A glutamate on a helix of the target, a DUF86 domain-containing protein, touches all three binding loops (CDR1, CDR2 and CDR3) of the starting nanobody. Beside it lies a hydrophobic patch rimmed with charged residues.

Target sequence: MTRDAAVLLDDILESIEKIEEYARGANERDFKSDGLMQDAILRRLELIGEAVKSIPEKTRSENPRVPWREIAGLRDVLIHAYFGVEPERVWKVVKRDLPALKREATRLRDSLKKR

Starting binder: EVQLVESGGGLVQPGGSLRLSCAASGRTFSIYAMAWYRQAPGKGRELVAGIRSSGITNYADSVKGRFTISRDNAKNTLYLQMNSLRPEDTAVYYCAAGEGIASALDGFPEEDMDYWGQGTLVTVSS

Modelled complex:
């Protein structure tokens, strides 16, 4: 159980690191004009949301400080970003939310591996 | 593209109670956190209480046990029940909402709140 959650958290962290790599050196204008970068980042955000949904409910309930529902809701934002939400919202997730998520995912992953 | 309108402020005696409301309209499905802040005359704005879309709450130490934040998702309305009011609670109370995960972390940081109401005045005096 805890081993499975730690693996899923590693997957989340890998996707965050890939997004960081894709966005390295770019600003918001670059992102808005680069469809390949947009698609790559959106794919990684989707993988993060799916990984969070796969984490066992027991692990989620034992760690209420982690914003599980908010992270899972990233997929809903991504869907709307493709049909009715501006790229500015996706970029805000990348620049503001992913660093916060990385800190929380790292903390929990490390805690679970000590058990 | 979220609008916030506060109501329920007023004059109340020490020890009294008030209930503040904040109606949210617009694109509310993207809101991860809502919070009440307050600003007393001559002071900076400070967090009073925050609530995540998940229902998890955080309170400033000065109001813990006296104030209760809650959210009615069906009505898109945020509430602050304020009991045992003190003169030190006198302030303009602001409703705020954040549309990113960061707005829900680290005690609901003010810089991560994307939308703000105009404020409602609460005066606690004899």
């Amino acid at each position: 159980m805890t081993r499975d959650a730690a693996v899923l958290l590693d997957d989340i962290l890998e996707s965050i690191e890939k997004i960081e790599e894709y966005a390295r050196g770019a600003n918001e204008r670059d992102f808005k004009s680069d469809g390949l970068m947009q698609d790559a980042i959106l794919r990684r955000l989707e993988l993060i949301g799916e990984a969070v949904k796969s984490i066992p409910e027991k692990t989620r309930s034992e760690n209420p400080r982690v914003p599980w529902r908010e992270i899972a809701g990233l997929r809903d934002v991504l869907i709307h970003a493709y049909f009715g939400v501006e790229p500015e919202r996706v970029w805000k997730v990348v620049k503001r939310d992913l660093p916060a998520l990385k800190r929380e995912a790292t903390r929990l992953r490390d805690s679970l591996k000590k058990r | 593209e979220v609008q916030l309108v506060e109501s329920g402020g007023g004059l109340v005696q020490p020890g009294g109670s008030l209930r503040l409301s904040c109606a949210a309209s617009g694109r509310t499905f993207s809101i991860y956190a809502m919070a009440w802040y307050r600003q007393a005359p001559g002071k900076g704005r400070e967090l009073v209480a925050g609530i995540r879309s998940s229902g998890i709450t955080n309170y400033a130490d000065s109001v813990k046990g006296r104030f209760t934040i809650s959210r009615d998702n069906a009505k898109n309305t945020l509430y602050l029940q304020m009991n045992s009011l003190r003169p030190e609670d006198t302030a303009v109370y602001y409703c705020a909402a954040g549309e990113g995960i960061a707005s829900a972390l680290d005690g609901f940081p003010e810089e991560d709140m994307d939308y703000w109401g105009q404020g409602t005045l609460v005066t606690v005096s004899s």

That glutamate is the target's Glu70, and the patch includes Pro67, Ile71 and Leu74. None of these binders has been made or assayed; all structures and binding effects are computed. Each step mutates the parent, the best design so far, and its mutations are carried forward only when the variant becomes the new parent.

## Step 1: Position 102

What does A102M, a longer side chain in CDR3, do?

Prediction: Binding is predicted to stay about the same, so the parent stands. Alanine touches the target's Arg96, whereas methionine reaches its Pro67, Ile71, Ala100 and Leu101. Binder Leu105 loses touch with Pro67 and Ala100, which may offset the gain.

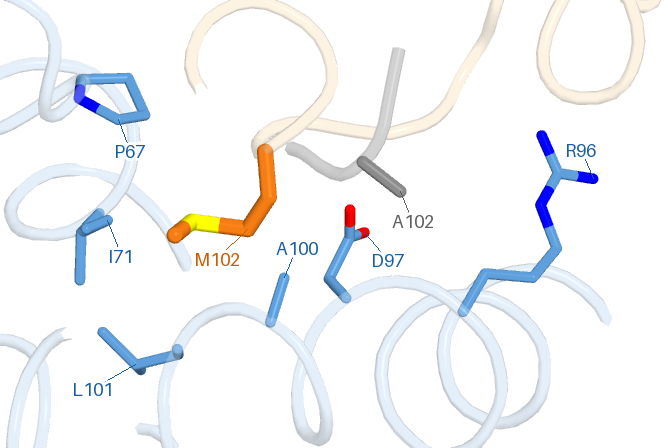
A102M near target Pro67, Ile71 and Leu101, with the old side chain gray, the new one orange and target residues blue. The close-ups each come from a single predicted structure, whose polar contacts are dashed; the description keeps to bonds found in a majority of the models.

## Step 2: An amide at 102

How does the polar A102N compare?

Prediction: It is predicted to weaken binding. Alanine's backbone hydrogen-bonds to target Asp97, but the variant cannot be placed reliably. An amide may be costly to bury beside the hydrophobic patch.

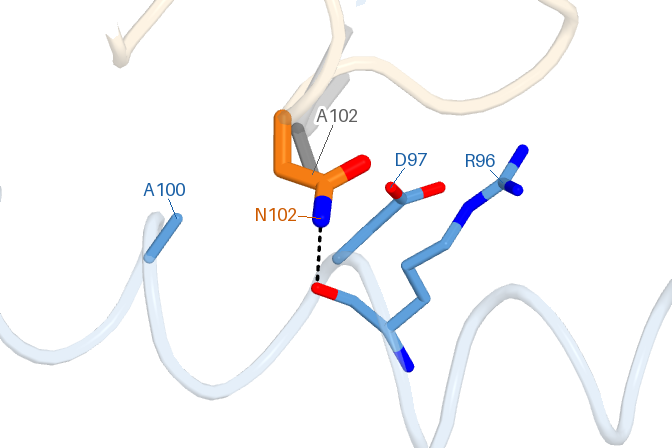
A102N near target Arg96, Asp97 and Ala100.

## Step 3: Position 99

What if E99Q removes a CDR3 charge while keeping the shape?

Prediction: The mutation is predicted to weaken binding. Glu99 forms a salt bridge with target Arg89, which glutamine cannot do. Losing that attraction is a plausible cause, though the new pose is uncertain.

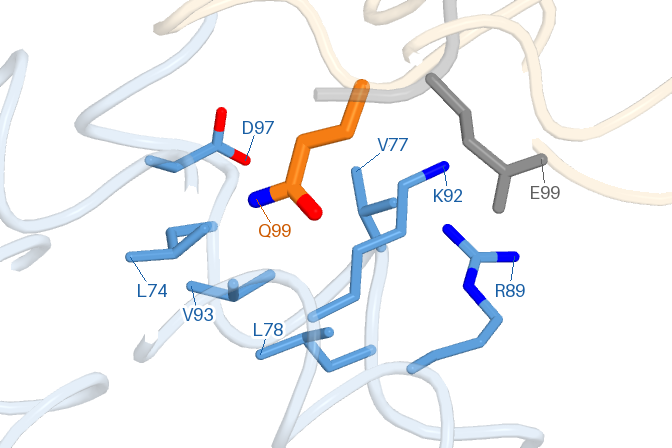
E99Q near target Arg89 and Lys92.

## Step 4: Positions 30, 99 and 101

What follows from combining S30L, E99Q and I101K?

Prediction: Together they are predicted to weaken binding greatly, and no dependable pose emerges. Ser30 only grazes the target, but Ile101 sits against its Pro67, Ile71 and Leu74. A charge there may compound the loss of the binder's Glu99 salt bridge.

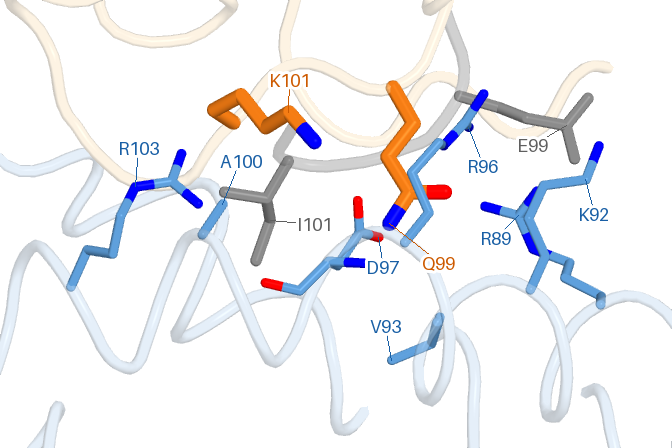
I101K and E99Q, overlaid on the parent's pose, near target Arg89, Arg96 and Asp97.

## Step 5: Position 100

What happens when G100E gives a CDR3 glycine a side chain?

Prediction: This is predicted to strengthen binding, and the variant becomes the parent. Glycine skims target Arg96 and Asp97; glutamate instead rests against target Glu70. Neighbouring like charges hardly explain a gain, but new contacts from binder Ile31 and Tyr32 to target Arg89 might.

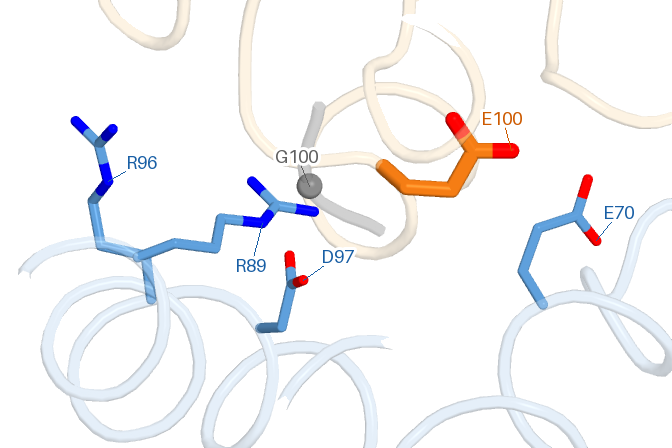
G100E near target Glu70, Arg89 and Arg96.

## Step 6: Position 102 again

How does A102M fare in this parent?

Prediction: Here it is predicted to weaken binding sharply. Alanine's backbone bond to target Asp97 gives way to an unresolved pose. Only G100E separates this from step 1, so methionine's effect appears to depend on the rest of the loop.

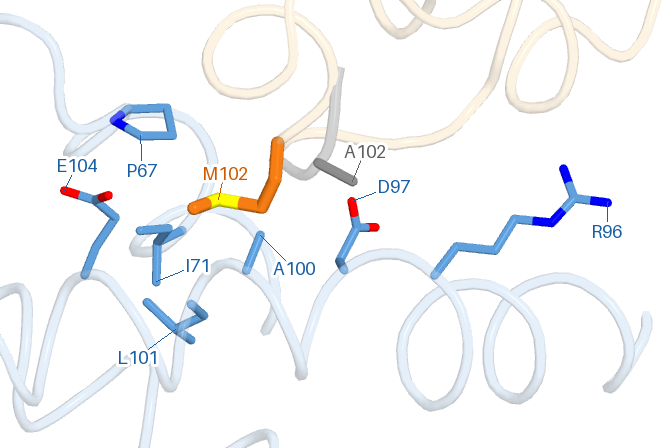
A102M near target Pro67, Ile71 and Asp97.

## Step 7: Positions 27, 32 and 101

What do R27K, Y32L and I101L do, with every charge preserved?

Prediction: They are predicted to weaken binding severely, leaving no trustworthy pose. Arg27 is peripheral, while Tyr32 meets target Arg89 and Ile101 covers the patch. Side-chain shape may matter, but no single mutation can be blamed.

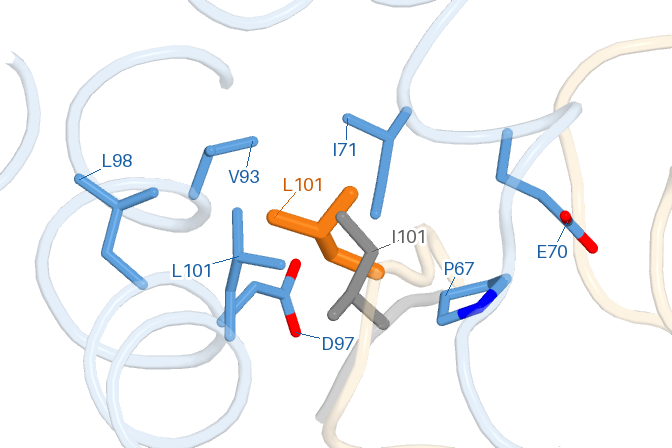
I101L near target Pro67, Ile71 and Asp97.

## Step 8: Positions 29, 100 and 104

Which way do F29A, E100M and A104W move things?

Prediction: The set is predicted to weaken binding. Met100 trades target Glu70 for Arg96 and Asp97. From previously unengaged positions, Trp104 reaches target Arg65 and Pro67, and Ala29 brushes target Val77. Binder Ile31 and Tyr32 release target Arg89, perhaps outweighing these additions.

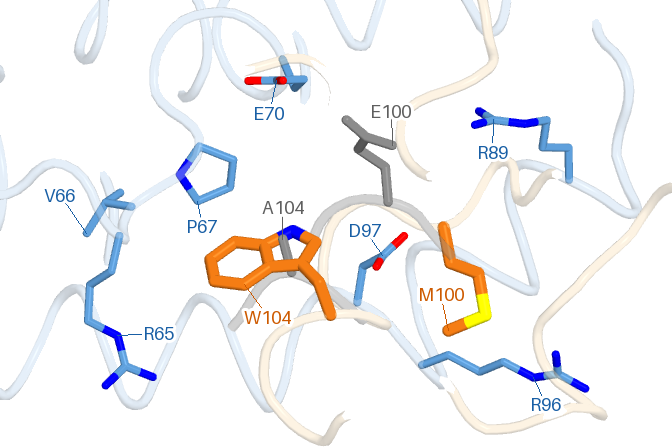
E100M and A104W near target Arg65, Pro67, Arg96 and Asp97.

## Step 9: Positions 32, 54 and 114

What about Y32E, S54A and D114N, one in each loop?

Prediction: Binding is predicted to weaken greatly, and the placement becomes unclear. The mutations remove a ring lying on target Arg89, a hydroxyl bonded to Glu70, and a charge paired with Lys92 and Arg96. Any of these losses could contribute.

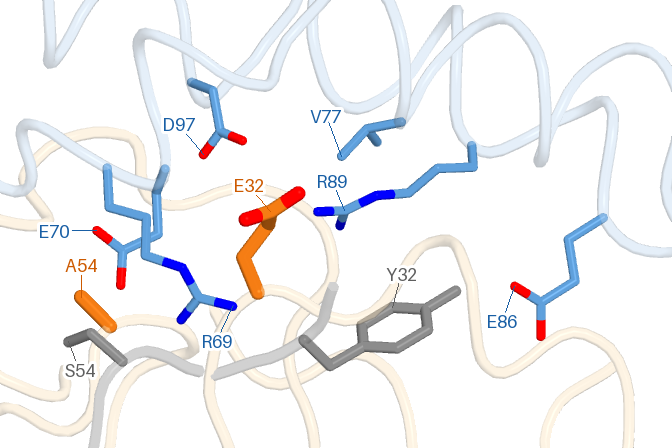
S54A and Y32E, overlaid on the parent's pose, near target Glu70 and Arg89.

## Step 10: Positions 52, 102 and 105

How does the interface respond to R52Y, A102M and L105M?

Prediction: This trio is predicted to weaken binding sharply. In the parent, Arg52 bonds to the backbone of target Arg65, and Leu105 touches target Pro67, Ala100 and Glu104. The variant has no settled pose, as with A102M alone in this parent, so it says little about the other two mutations.

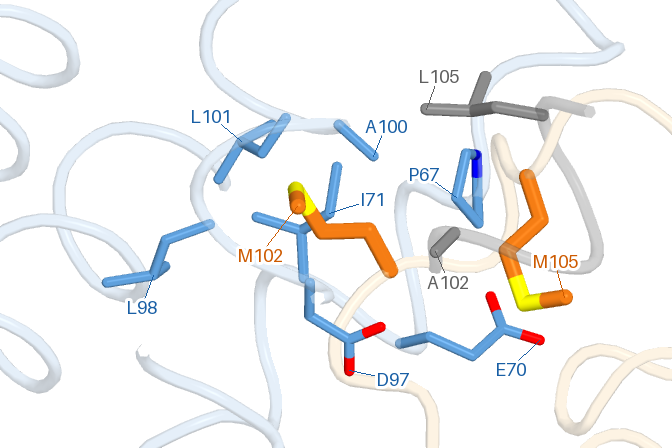
A102M and L105M, overlaid on the parent's pose, near target Pro67 and Ala100.

## Step 11: Positions 52, 100 and 104

What if R52M accompanies E100M and A104W?

Prediction: The combination is predicted to strengthen binding greatly, giving a new parent. Met100 leaves target Glu70 to lie along Lys92, Val93, Arg96 and Asp97, probably easing repulsion. Met52 keeps contact with target Glu70, while Trp104 takes over Arg52's bond to the target's Arg65 backbone.

The binder also shifts, bringing its Phe29 onto target His80 and Phe83. Step 8 shares two of these mutations, so the difference lies in adding R52M, keeping Phe29, or both.

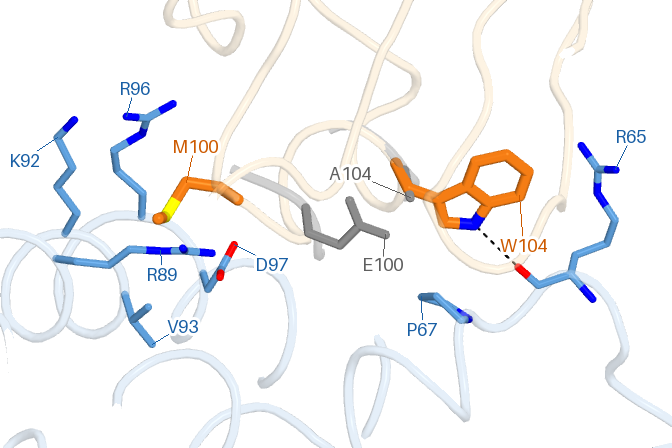
E100M and A104W near target Arg65, Pro67, Val93 and Arg96.

## Step 12: Positions 29, 32 and 99

Where do the aromatic mutations F29Y, Y32F and E99Y lead?

Prediction: They are predicted to weaken binding by a wide margin. Phe32 keeps tyrosine's contacts, but Tyr29 loses target Phe83, and Tyr99 touches target Lys92 without the former salt bridge. Binder Ser30 and Ser53 also lose backbone hydrogen bonds, suggesting a widespread loosening.

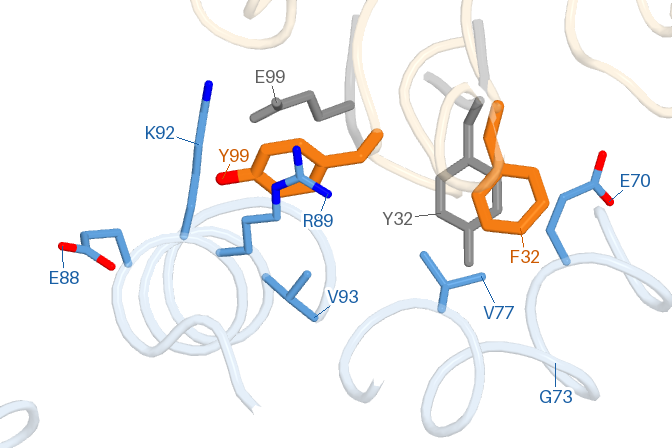
Y32F and E99Y near target Glu70, Val77, Arg89 and Lys92.

## Step 13: Positions 32, 56 and 100

What comes of Y32N, I56S and M100F?

Prediction: These are predicted to weaken binding. Phe100 retains methionine's partners, but Asn32 loses target Val77 and scarcely reaches Glu70, while Ser56 lets go of target Pro67. The smaller polar side chains probably cover too little surface.

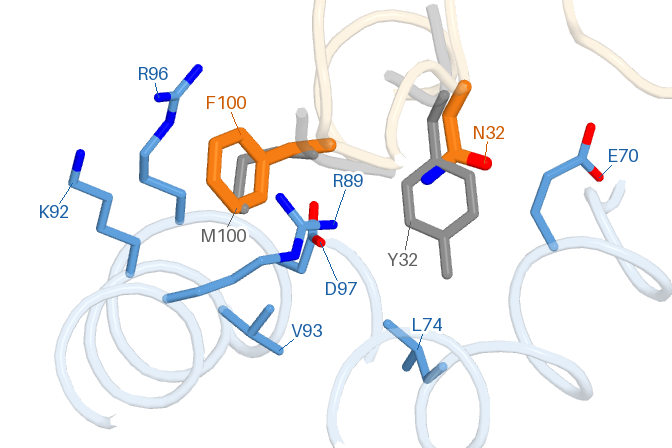
M100F and Y32N near target Glu70, Val93 and Arg96.

## Step 14: Positions 32, 102 and 104

And Y32F with A102M and W104S?

Prediction: They are predicted to strengthen binding, and all three pass into the parent. Phe32 stays on target Glu70 and Val77. Ser104 gives up tryptophan's packing but still bonds to the target's Arg65 backbone. Met102 adds contacts with target Pro67, Ile71, Ala100 and Leu101. That hydrophobic burial may pay off in this altered loop, unlike in steps 1 and 6, though its share is not isolated.

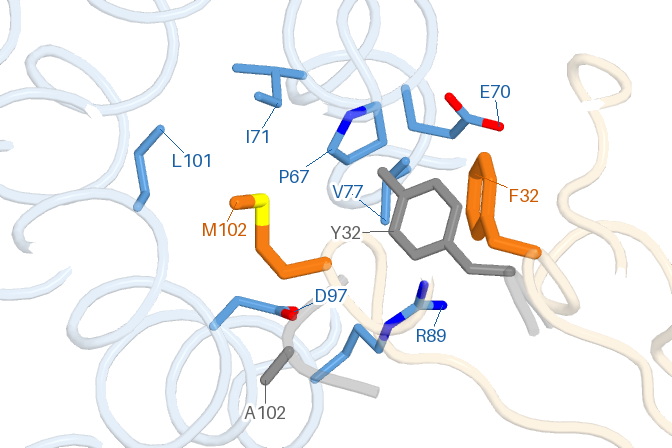
A102M and Y32F near target Pro67, Ile71, Val77 and Leu101.

## Step 15: Positions 29, 30 and 102

What is the effect of F29D, S30I and M102D?

Prediction: Binding is predicted to weaken drastically, with no credible pose. Phe29 had rested on target His80, and Ser30's backbone had bonded to target Arg89. Replacing Met102 would put a charge among hydrophobic residues and beside target Asp97, a likely penalty.

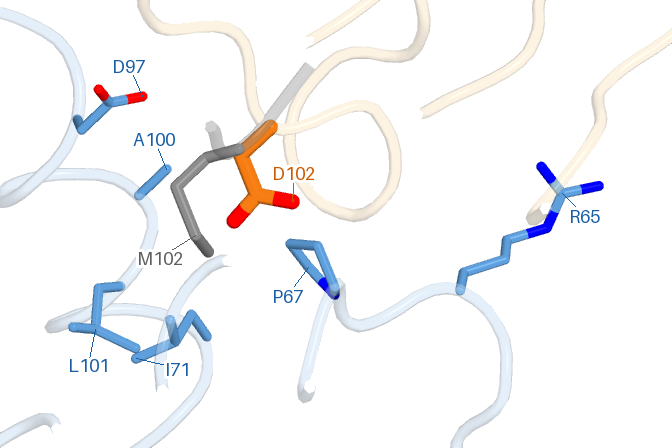
M102D, overlaid on the parent's pose, near target Ile71, Asp97 and Leu101.

## Step 16: Position 105

What does L105E do alone?

Prediction: It is predicted to weaken binding greatly. Leucine lies against target Ala100 and Glu104; glutamate instead forms a salt bridge with target Arg103. The pose shifts, separating binder Phe32 from target Val77 and binder Met52 from target Glu70. One ion pair apparently cannot repay the lost packing.

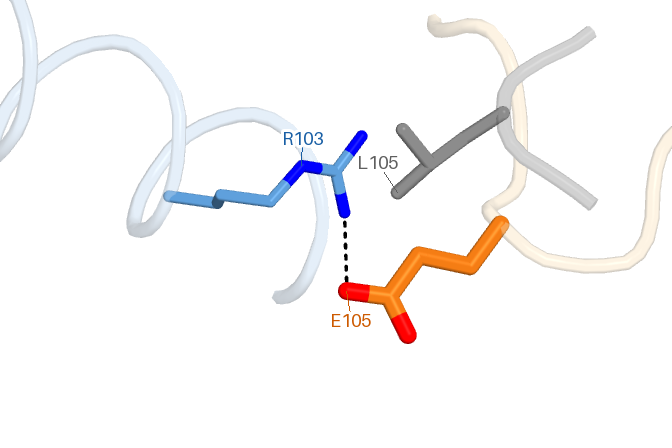
L105E near target Arg103, with the parent overlaid on the new pose.

## Step 17: Positions 30, 53 and 102

How do S30D, S53I and M102F turn out?

Prediction: The three are predicted to weaken binding. Asp30 exchanges a backbone bond to target Arg89 for a salt bridge, but approaches the target's like-charged Glu86. Phe102 touches more of the patch than methionine. Ile53 loses serine's hydrogen bonds to target Glu70, which may cost more than the packing gains.

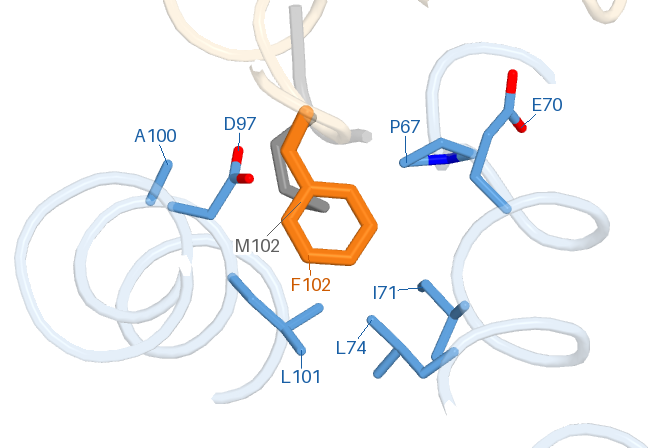
M102F near target Pro67, Glu70, Ile71 and Leu74.

## What the target wants

The best design comes from step 14 and is predicted to bind far more strongly than the start, with a confidently modelled interface. Its net mutations are Y32F, R52M, G100M, A102M and A104S.

Final binder: EVQLVESGGGLVQPGGSLRLSCAASGRTFSIFAMAWYRQAPGKGRELVAGIMSSGITNYADSVKGRFTISRDNAKNTLYLQMNSLRPEDTAVYYCAAGEMIMSSLDGFPEEDMDYWGQGTLVTVSS

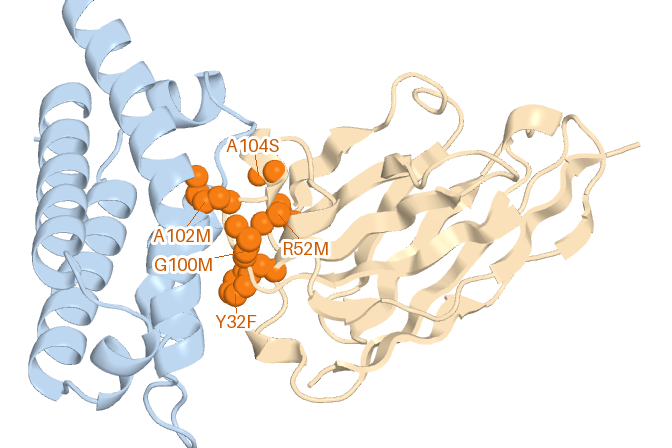
The final complex, with the target pale blue, the binder pale orange and side chains that differ from the start as orange spheres.

The predictions favor a hydrophobic CDR3 centre. Binder Ile101 and Met102 cover the patch while their backbones bond to target Asp97, flanked by binder Met100 and Leu105. Methionine at 102 is favored only in a compatible loop.

Around target Glu70, they favor small hydrogen-bonding serines at binder positions 53 and 54, an aromatic ring at 32 and, in this combination, methionine at 52. At the rim, binder Phe29 meets target His80, and the binder's acidic Glu99, Asp106 and Asp114 complement the target's Lys92, Arg96 and Arg103.

They disfavor polar or charged side chains in the hydrophobic centre, neutralizing binder Glu99, and combinations that give up hydrogen bonds to target Glu70.